User: The target is DNA-directed RNA polymerase subunit Rpo4, from Archaea.

Target sequence: MEIIKQIPINIPEMKGNIDAMKKRDKELNFRAKKVEEYLNNVTKTKTYKELKKELESAGITRLKEKHITLIINILPTDIDSLRTILSGENLTLKQEDLDKIMKIVKKHA

Starting minibinder: SRKRRAVRKYKRKLRRAFRRAARAFKRKKSRKSYRRAKRELEEILDEMGGLVSEVFREFAYIALARAHIHGKFEESLEALEALLELVILN

Predicted starting complex, target first:
């Protein structure tokens, strides 16, 4: 399953890979349909590319690509949720930076 | 078969870990609880080793994080279990 081994960590890109499997195999079994349903429920923002670009351009030096990808995949919509997921990456940002991220995320949620 | 036995084994471990995390999270919603749950998941993923890809590992972390943030542990667990079957049995 070459496509599965190379699925990007970004949920919209993962959904694209599932769609490619459907076209290639002509049939999506029950398990793949369940994964597809989950991905459809979690990929609700229409502007993921713009969201990524804005987070990259926010000027937050300690916020690396892996953190941006995590934010896009989770879409935390309050400061406590944002602190929580970043703490799992051992990243603590100052309030000013968290406010910038939250303003950006709320525009795309 | 060996693949089916591995799937059953790791589904049981994942199910147990997610449900333990859900109970701990409901009692006390905290960053500490999230980090503990993530560490438990990491241990299971490391045990699986080469049975699963980097994509599966990333999906698992996303499922756990979304469960914690949006409160749907069972739905996230079911999706993760379905992906495990897809990856190992196909």
């Amino acid at each position: 399953m070459e496509i599965i081994k190379q699925i990007p960590i970004n949920i919209p890109e993962m959904k694209g890979n599932i769609d490619a499997m459907k076209k290639r195999d002509k049939e999506l079994n029950f398990r793949a349909k369940k994964v597809e349903e989950y991905l459809n429920n979690v990929t609700k923002t229409k502007t993921y590319k713009e969201l990524k670009k804005e987070l990259e351009s926010a000027g937050i030096t300690r916020l690396k690509e892996k953190h941006i990808t995590l934010i896009i995949n989770i879409l935390p919509t309050d400061i406590d949720s944002l602190r929580t997921i970043l703490s799992g990456e051992n990243l603590t940002l100052k309030q000013e930076d968290l406010d910038k991220i939250m303003k950006i995320v709320k525009k795309h949620a | 078969s060996r693949k089916r036995r591995a799937v059953r084994k790791y589904k049981r471990k994942l199910r147990r870990a997610f449900r333990r995390a859900a109970r701990a999270f409901k009692r006390k919603k905290s960053r500490k609880s999230y980090r503990r749950a993530k560490r438990e998941l990491e241990e299971i993923l490391d045990e699986m080793g080469g049975l699963v890809s980097e994509v599966f590992r990333e999906f698992a972390y996303i499922a756990l994080a979304r469960a914690h943030i949006h409160g749907k542990f069972e739905e996230s667990l079911e999706a993760l279990e379905a992906l495990l079957e897809l990856v190992i049995l196909n």

Reply: The structures and binding outcomes here are all computed, with no measured affinities behind them.

User: Would the Ala63 to Glu variant be preferred over the starting sequence?

Reply: No, neither is predicted to bind better. Ala63, on the binder's third helix, grazes target Tyr38, while Glu grazes target Lys34. The pose shifts: binder Arg31 gains a salt bridge to target Asp80, and binder Arg66 leaves target Val42 and Ile74. These changes may cancel out. The starting design remains the parent sequence.

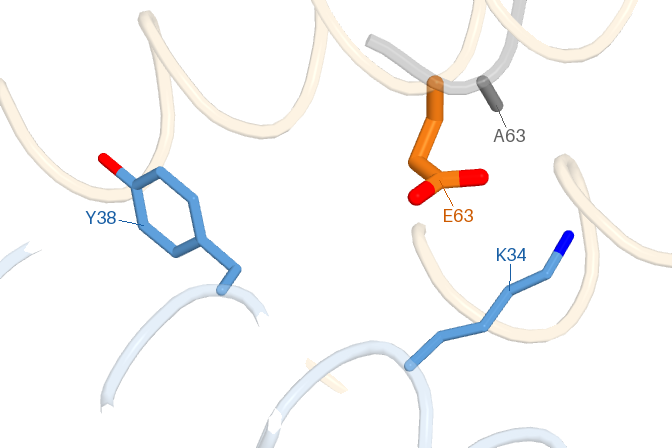
Ala63 to Glu near target Lys34 and Tyr38, with the old side chain gray, the new one orange and target residues blue. In every panel, a dashed line is a polar contact in that particular model; the text goes by what most predictions agree on, which may be fewer bonds.

User: Does Ser76 to Leu help, hurt or make no difference?

Reply: It hurts predicted binding. Ser76, on the fourth helix, sits against target Tyr38 and hydrogen-bonds to it. Leucine is bulkier and lacks the hydroxyl, either of which could matter, but the variant has no reliable pose to inspect. Serine stays.

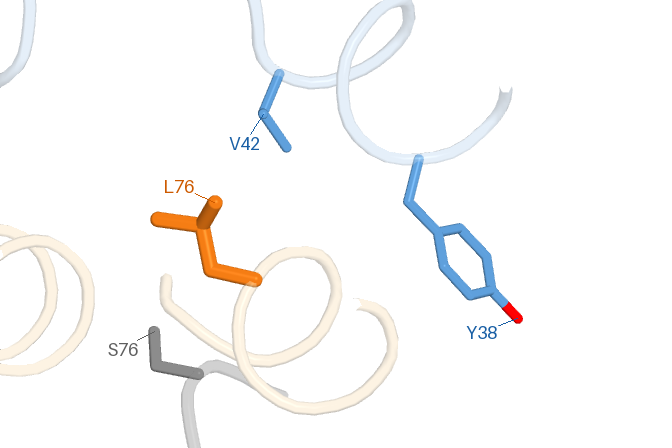
Ser76 to Leu, with target Tyr38 and Val42.

User: Is the Arg35 to Lys variant predicted to bind more strongly?

Reply: No, it appears comparable. Arg35, on the second helix, touches target Ser87 and hydrogen-bonds to it. Lysine keeps only the packing, suggesting that the bond adds little. The parent sequence is unchanged.

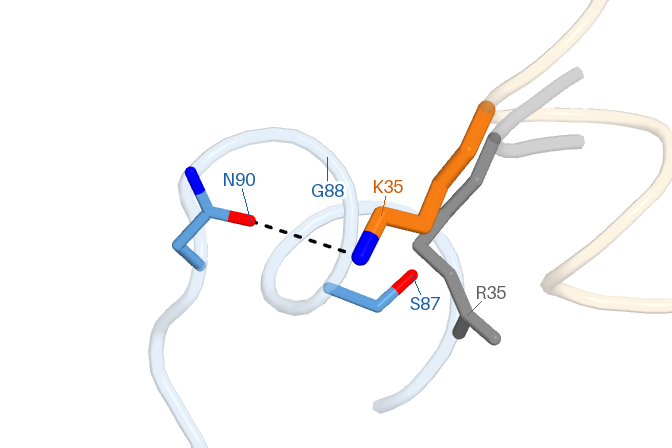
Arg35 to Lys, with target Ser87, Gly88 and Asn90.

User: Does Lys38 to Asp leave less affinity than the parent sequence has?

Reply: Yes, the prediction is for less. Lys38, also on the second helix, forms a salt bridge with target Glu89 and a hydrogen bond to the backbone of target Gly88. Aspartate is short and would probably repel Glu89, though its pose is too uncertain to confirm this. Lysine is kept.

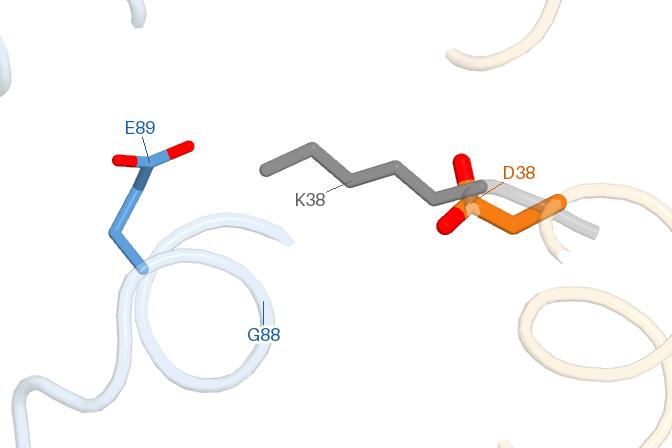
Lys38 to Asp, with target Gly88 and Glu89.

User: Would His68 to Phe be preferred for engaging the target?

Reply: Yes, it is predicted to bind better. His68, on the third helix, makes no lasting target contact, whereas phenylalanine rests against target Thr84. The more hydrophobic ring may suit threonine's methyl group. Phe68 joins the parent sequence.

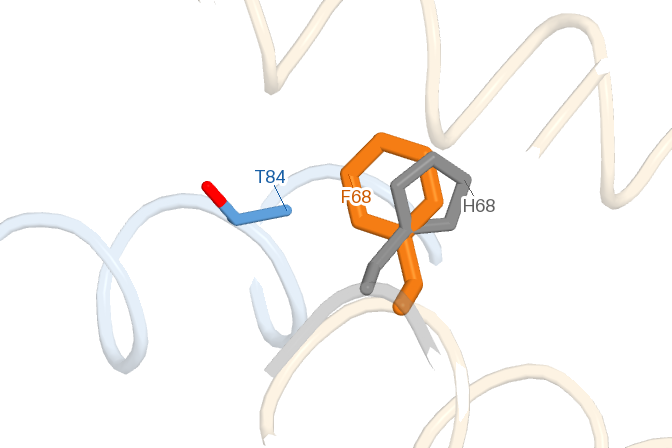
His68 to Phe, with target Thr84.

User: How would you rate Tyr34 to Ser?

Reply: It hurts predicted binding badly. Tyr34 extends from the second helix across target Thr84, Ile85 and Gly88, while serine only skims Thr84. Binder Arg31 and Arg35 also lose packing against target Arg83 and Ser87, respectively. The large ring seems to seat this helix on the target, and it stays.

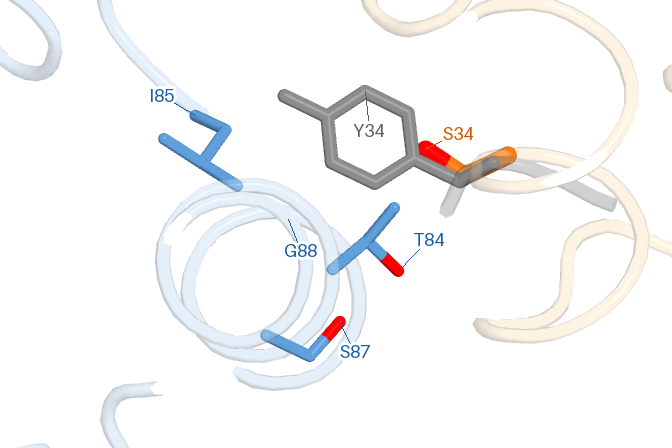
Tyr34 to Ser, with target Thr84, Ile85, Ser87 and Gly88.

User: Is Ile69 to Val expected to strengthen binding?

Reply: No, it looks much the same. Ile69, on the third helix, contacts target Ile74, Ser81, Thr84 and Ile85. The smaller valine keeps the first two and picks up target Pro76, while binder Phe68 comes off Thr84. Either branched hydrophobic residue seems to fit, and the Phe68 contact may be dispensable. Isoleucine remains.

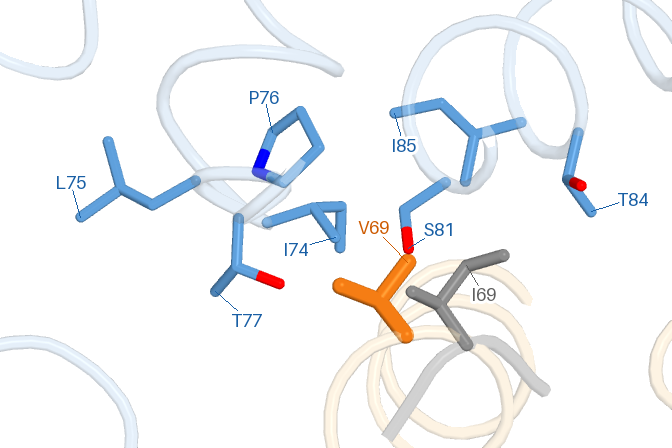
Ile69 to Val, with target Ile74, Pro76, Ser81, Thr84 and Ile85.

User: Does the binder retain less affinity with Arg31 to Ile?

Reply: Yes, its predicted affinity falls. Binder Arg31, on the second helix, lies against target Arg83, Thr84 and Ser87. Isoleucine keeps all three contacts and removes a pairing of positive charges, so the local contacts do not explain the drop. A disturbance nearby may contribute, since binder Tyr34 leaves target Ile85 and binder Phe68 leaves Thr84. Arginine is retained.

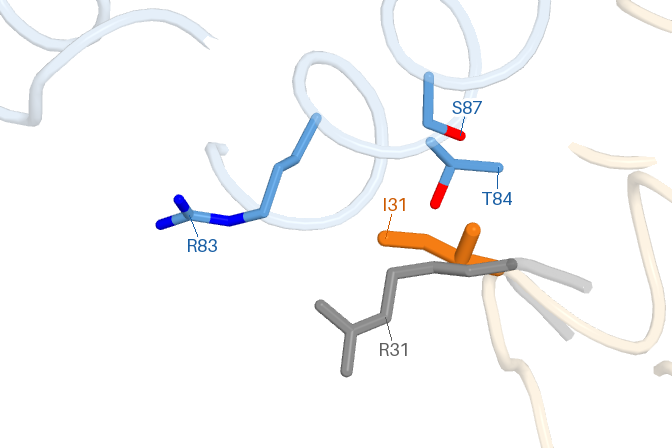
Arg31 to Ile, with target Arg83, Thr84 and Ser87.

User: Would Asn90 to Gln be favored over the parent sequence?

Reply: No, the predictions favor neither. At the binder's C-terminus, neither amide holds a steady target contact. Elsewhere, binder Ile62 meets target Ile11, and binder Glu78 loses its salt bridge to target Lys34, with no evident net effect. The mutation is not carried forward.

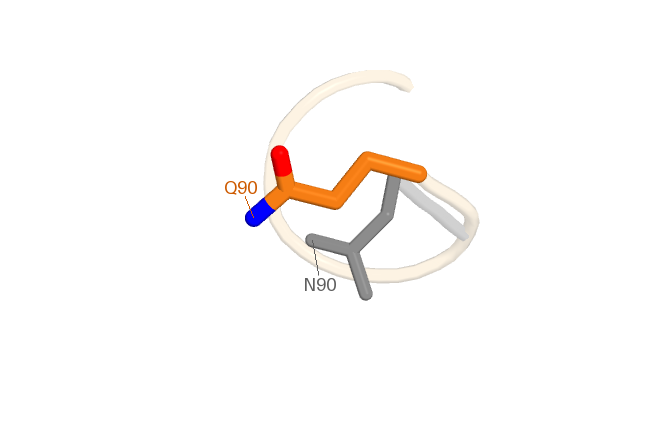
Asn90 to Gln, with the old binder overlaid on the new pose and no target residue near enough to draw.

User: Is Arg31 to Glu in the binder helpful, harmful or neutral?

Reply: Neutral, as modelled. Glutamate still touches target Arg83 and Ser87 but not Thr84. Its opposite charge might seem ideal beside Arg83, yet no salt bridge appears. Given the isoleucine result, a flexible polar side chain may matter more here than the sign of its charge. Arg31 stays.

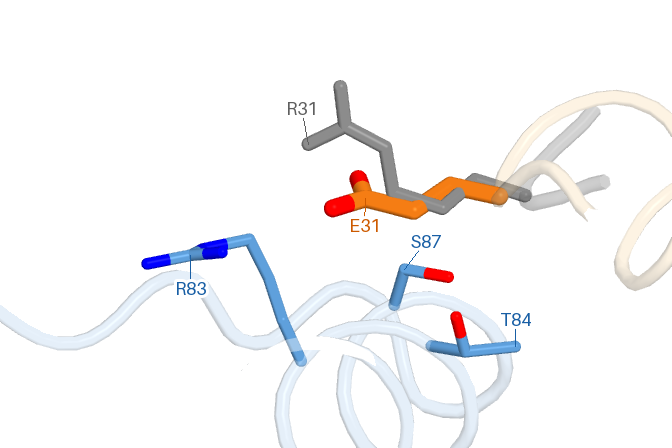
Arg31 to Glu, with target Arg83, Thr84 and Ser87.

User: Is the Phe59 to Tyr variant predicted to bind more tightly?

Reply: No, it appears to bind more weakly. Phe59, on the third helix, nestles among target Val35, Tyr38 and Leu39. Tyrosine keeps Tyr38 but trades the other two for target Met14, and binder Ser76 loses its packing and hydrogen bond with Tyr38. The added hydroxyl probably fits poorly in this hydrophobic patch. Phenylalanine remains.

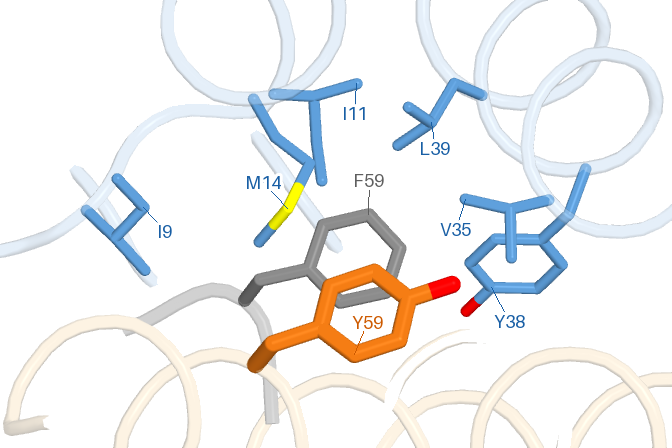
Phe59 to Tyr, with target Met14, Val35, Tyr38 and Leu39.

User: Does Leu83 to Phe reduce affinity?

Reply: No, it is predicted to raise it. Leu83, on the fourth helix, touches only target Val35, while phenylalanine also reaches target Ile18 and Met21. The larger ring likely fills hydrophobic space that leucine leaves open. Contacts shift elsewhere too, with binder Val55 meeting target Asn17 and binder Glu78 losing its salt bridge to target Lys34. The parent sequence now carries Phe68 and Phe83.

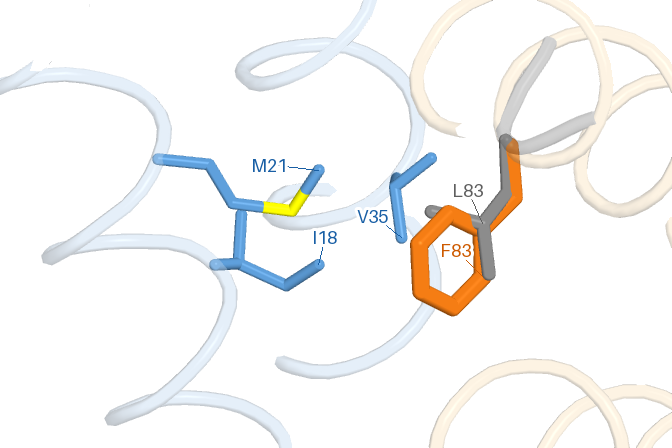
Leu83 to Phe, with the old binder overlaid on the new pose and target Ile18, Met21 and Val35 shown.

User: Would the Leu86 to Ile variant be preferred?

Reply: No, their predicted binding is similar. Leu86, further along the fourth helix, contacts target Met21, Leu28 and Ala32. Isoleucine exchanges Met21 for target Arg31 and keeps the others, so this spot seems to accept either hydrophobic shape. Leucine is kept.

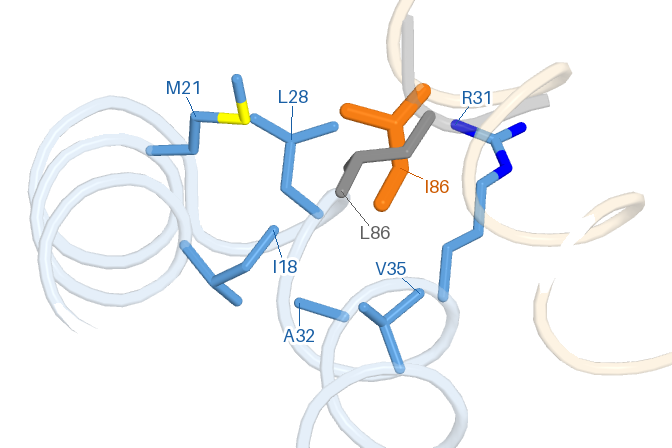
Leu86 to Ile, with target Met21, Leu28, Arg31 and Ala32.

User: What is the verdict on Arg66 to Tyr?

Reply: It helps predicted binding. Arg66, on the third helix, touches target Val42 and Ile74 and hydrogen-bonds to the Ile74 backbone. Tyrosine gives up Ile74, keeps Val42 and settles against target Tyr38. Packing between the aromatic residues plausibly outweighs both that lost bond and another, from binder His70 to the backbone of target Leu75. Tyr66 enters the parent sequence.

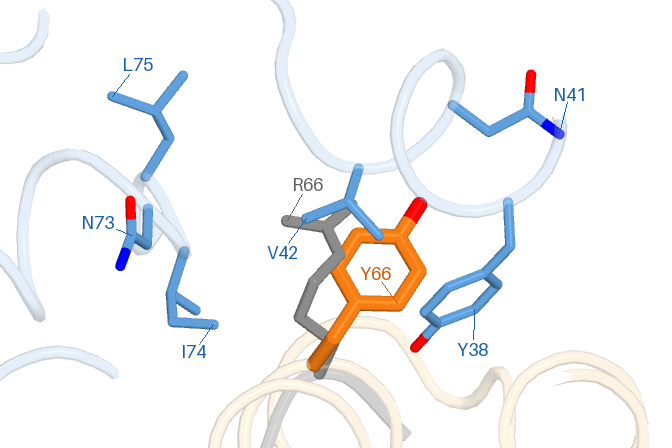
Arg66 to Tyr, with target Tyr38, Val42 and Ile74.

User: Is Phe83 to Val expected to give stronger binding?

Reply: No, it appears weaker. Valine keeps target Val35 and touches target Met14, but no longer reaches Ile18 or Met21. Binder Phe59 also loses Val35, and binder Leu86 loses target Ala32. Together with the leucine comparison, this suggests that the site rewards a large hydrophobic side chain. Phe83 stays.

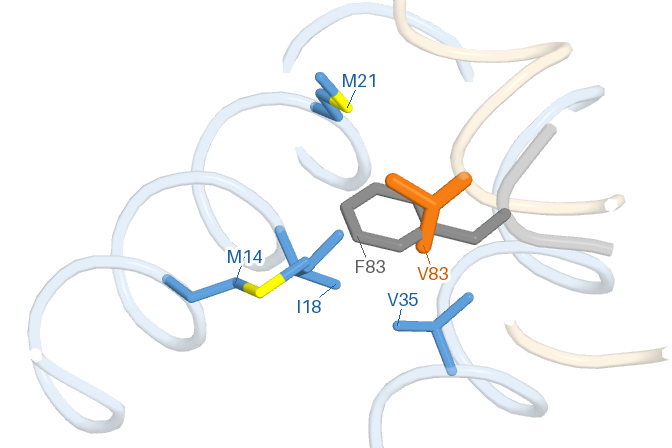
Phe83 to Val, with target Met14, Ile18, Met21 and Val35.

User: Does the Glu54 to Asp variant retain less affinity?

Reply: No, it is predicted to retain about the same. Glu54, on the third helix, just brushes Gln6 in a target loop, and the shorter aspartate has no consistent partner. So marginal a contact probably contributes little. The parent sequence keeps glutamate.

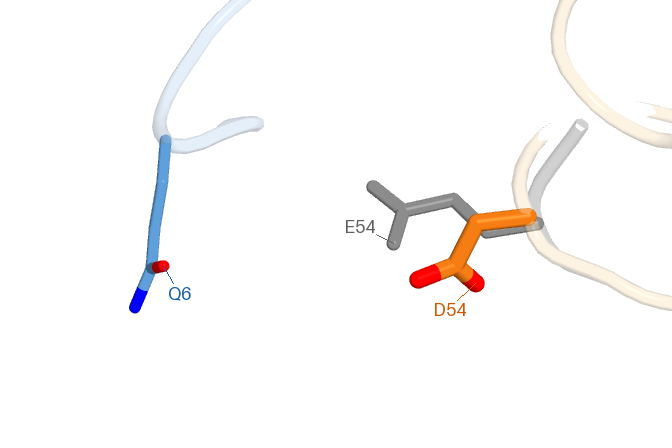
Glu54 to Asp, with target Gln6.

User: Would Tyr66 to Lys be preferred over the parent sequence?

Reply: No, the parent sequence is predicted to bind far better. Lysine touches target Val42 and restores the hydrogen bond to the backbone of target Ile74, but loses target Tyr38. Arginine also makes that bond and also trails tyrosine, which points to aromatic packing as the more valuable interaction. Tyr66 remains.

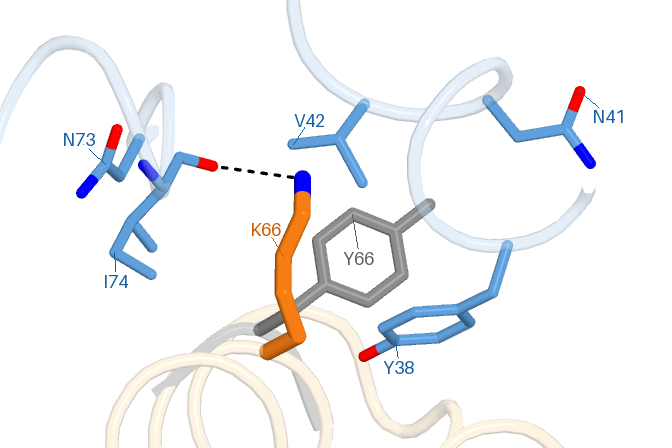
Tyr66 to Lys, with target Tyr38, Val42 and Ile74.

User: Does Glu75 to Gln help, hurt or leave things level?

Reply: It leaves predicted binding level. Glu75, on the fourth helix, lies against target Tyr38 and hydrogen-bonds to target Asn41. Glutamine loses the bond and only grazes Tyr38, while binder Val55 slips off target Ile9. These contacts appear to be secondary, and the mutation is not adopted.

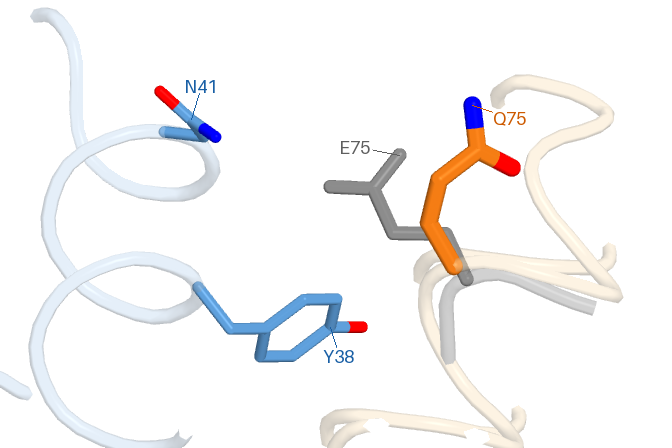
Glu75 to Gln, with target Tyr38 and Asn41.

User: Which design comes out best overall?

Reply: The one combining His68 to Phe, Leu83 to Phe and Arg66 to Tyr. It is predicted to bind far better than the starting design, with a confidently modelled interface. Phe68 shows no steady target contact in this complex, so the reason for its benefit remains uncertain.

Final sequence: SRKRRAVRKYKRKLRRAFRRAARAFKRKKSRKSYRRAKRELEEILDEMGGLVSEVFREFAYIALAYAFIHGKFEESLEALEAFLELVILN

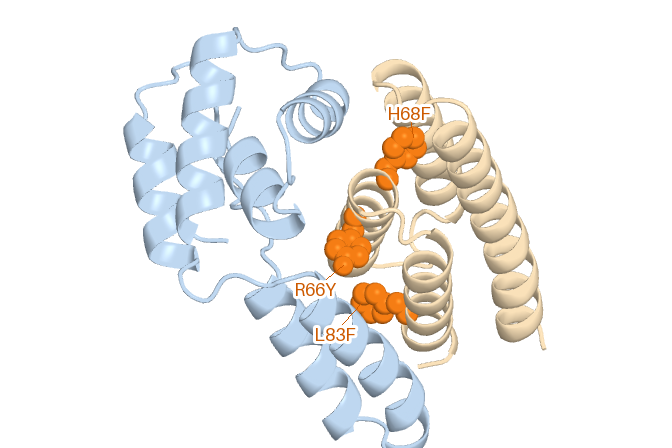
The whole final complex, with the target pale blue, the binder pale orange and the side chains that differ from the start as orange spheres.

User: What does this target want from a binder?

Reply: The predictions favor aromatic side chains over its hydrophobic surfaces. Binder Phe83 covers target Ile18, Met21 and Val35, and binder Phe59 covers target Met14, Val35, Tyr38 and Leu39. Binder Tyr66 meets target Tyr38 and Val42, while binder Tyr34 spans target Thr84, Ile85 and Gly88. Phenylalanine is also favored over histidine at binder position 68.

Two polar binder residues look worth keeping, although their replacements give no dependable pose: the small Ser76 against target Tyr38, and the positive Lys38 beside target Glu89. Binder positions 69 and 86 accept similar aliphatic residues, and 35, 54, 63, 75 and 90 tolerate the mutations tried without gaining from them.

In the binder, the predictions argue most strongly against serine at 34 and lysine at 66. They also disfavor a smaller residue at 83, an added hydroxyl at 59, leucine at 76, aspartate at 38 and isoleucine at 31, where either arginine or glutamate serves.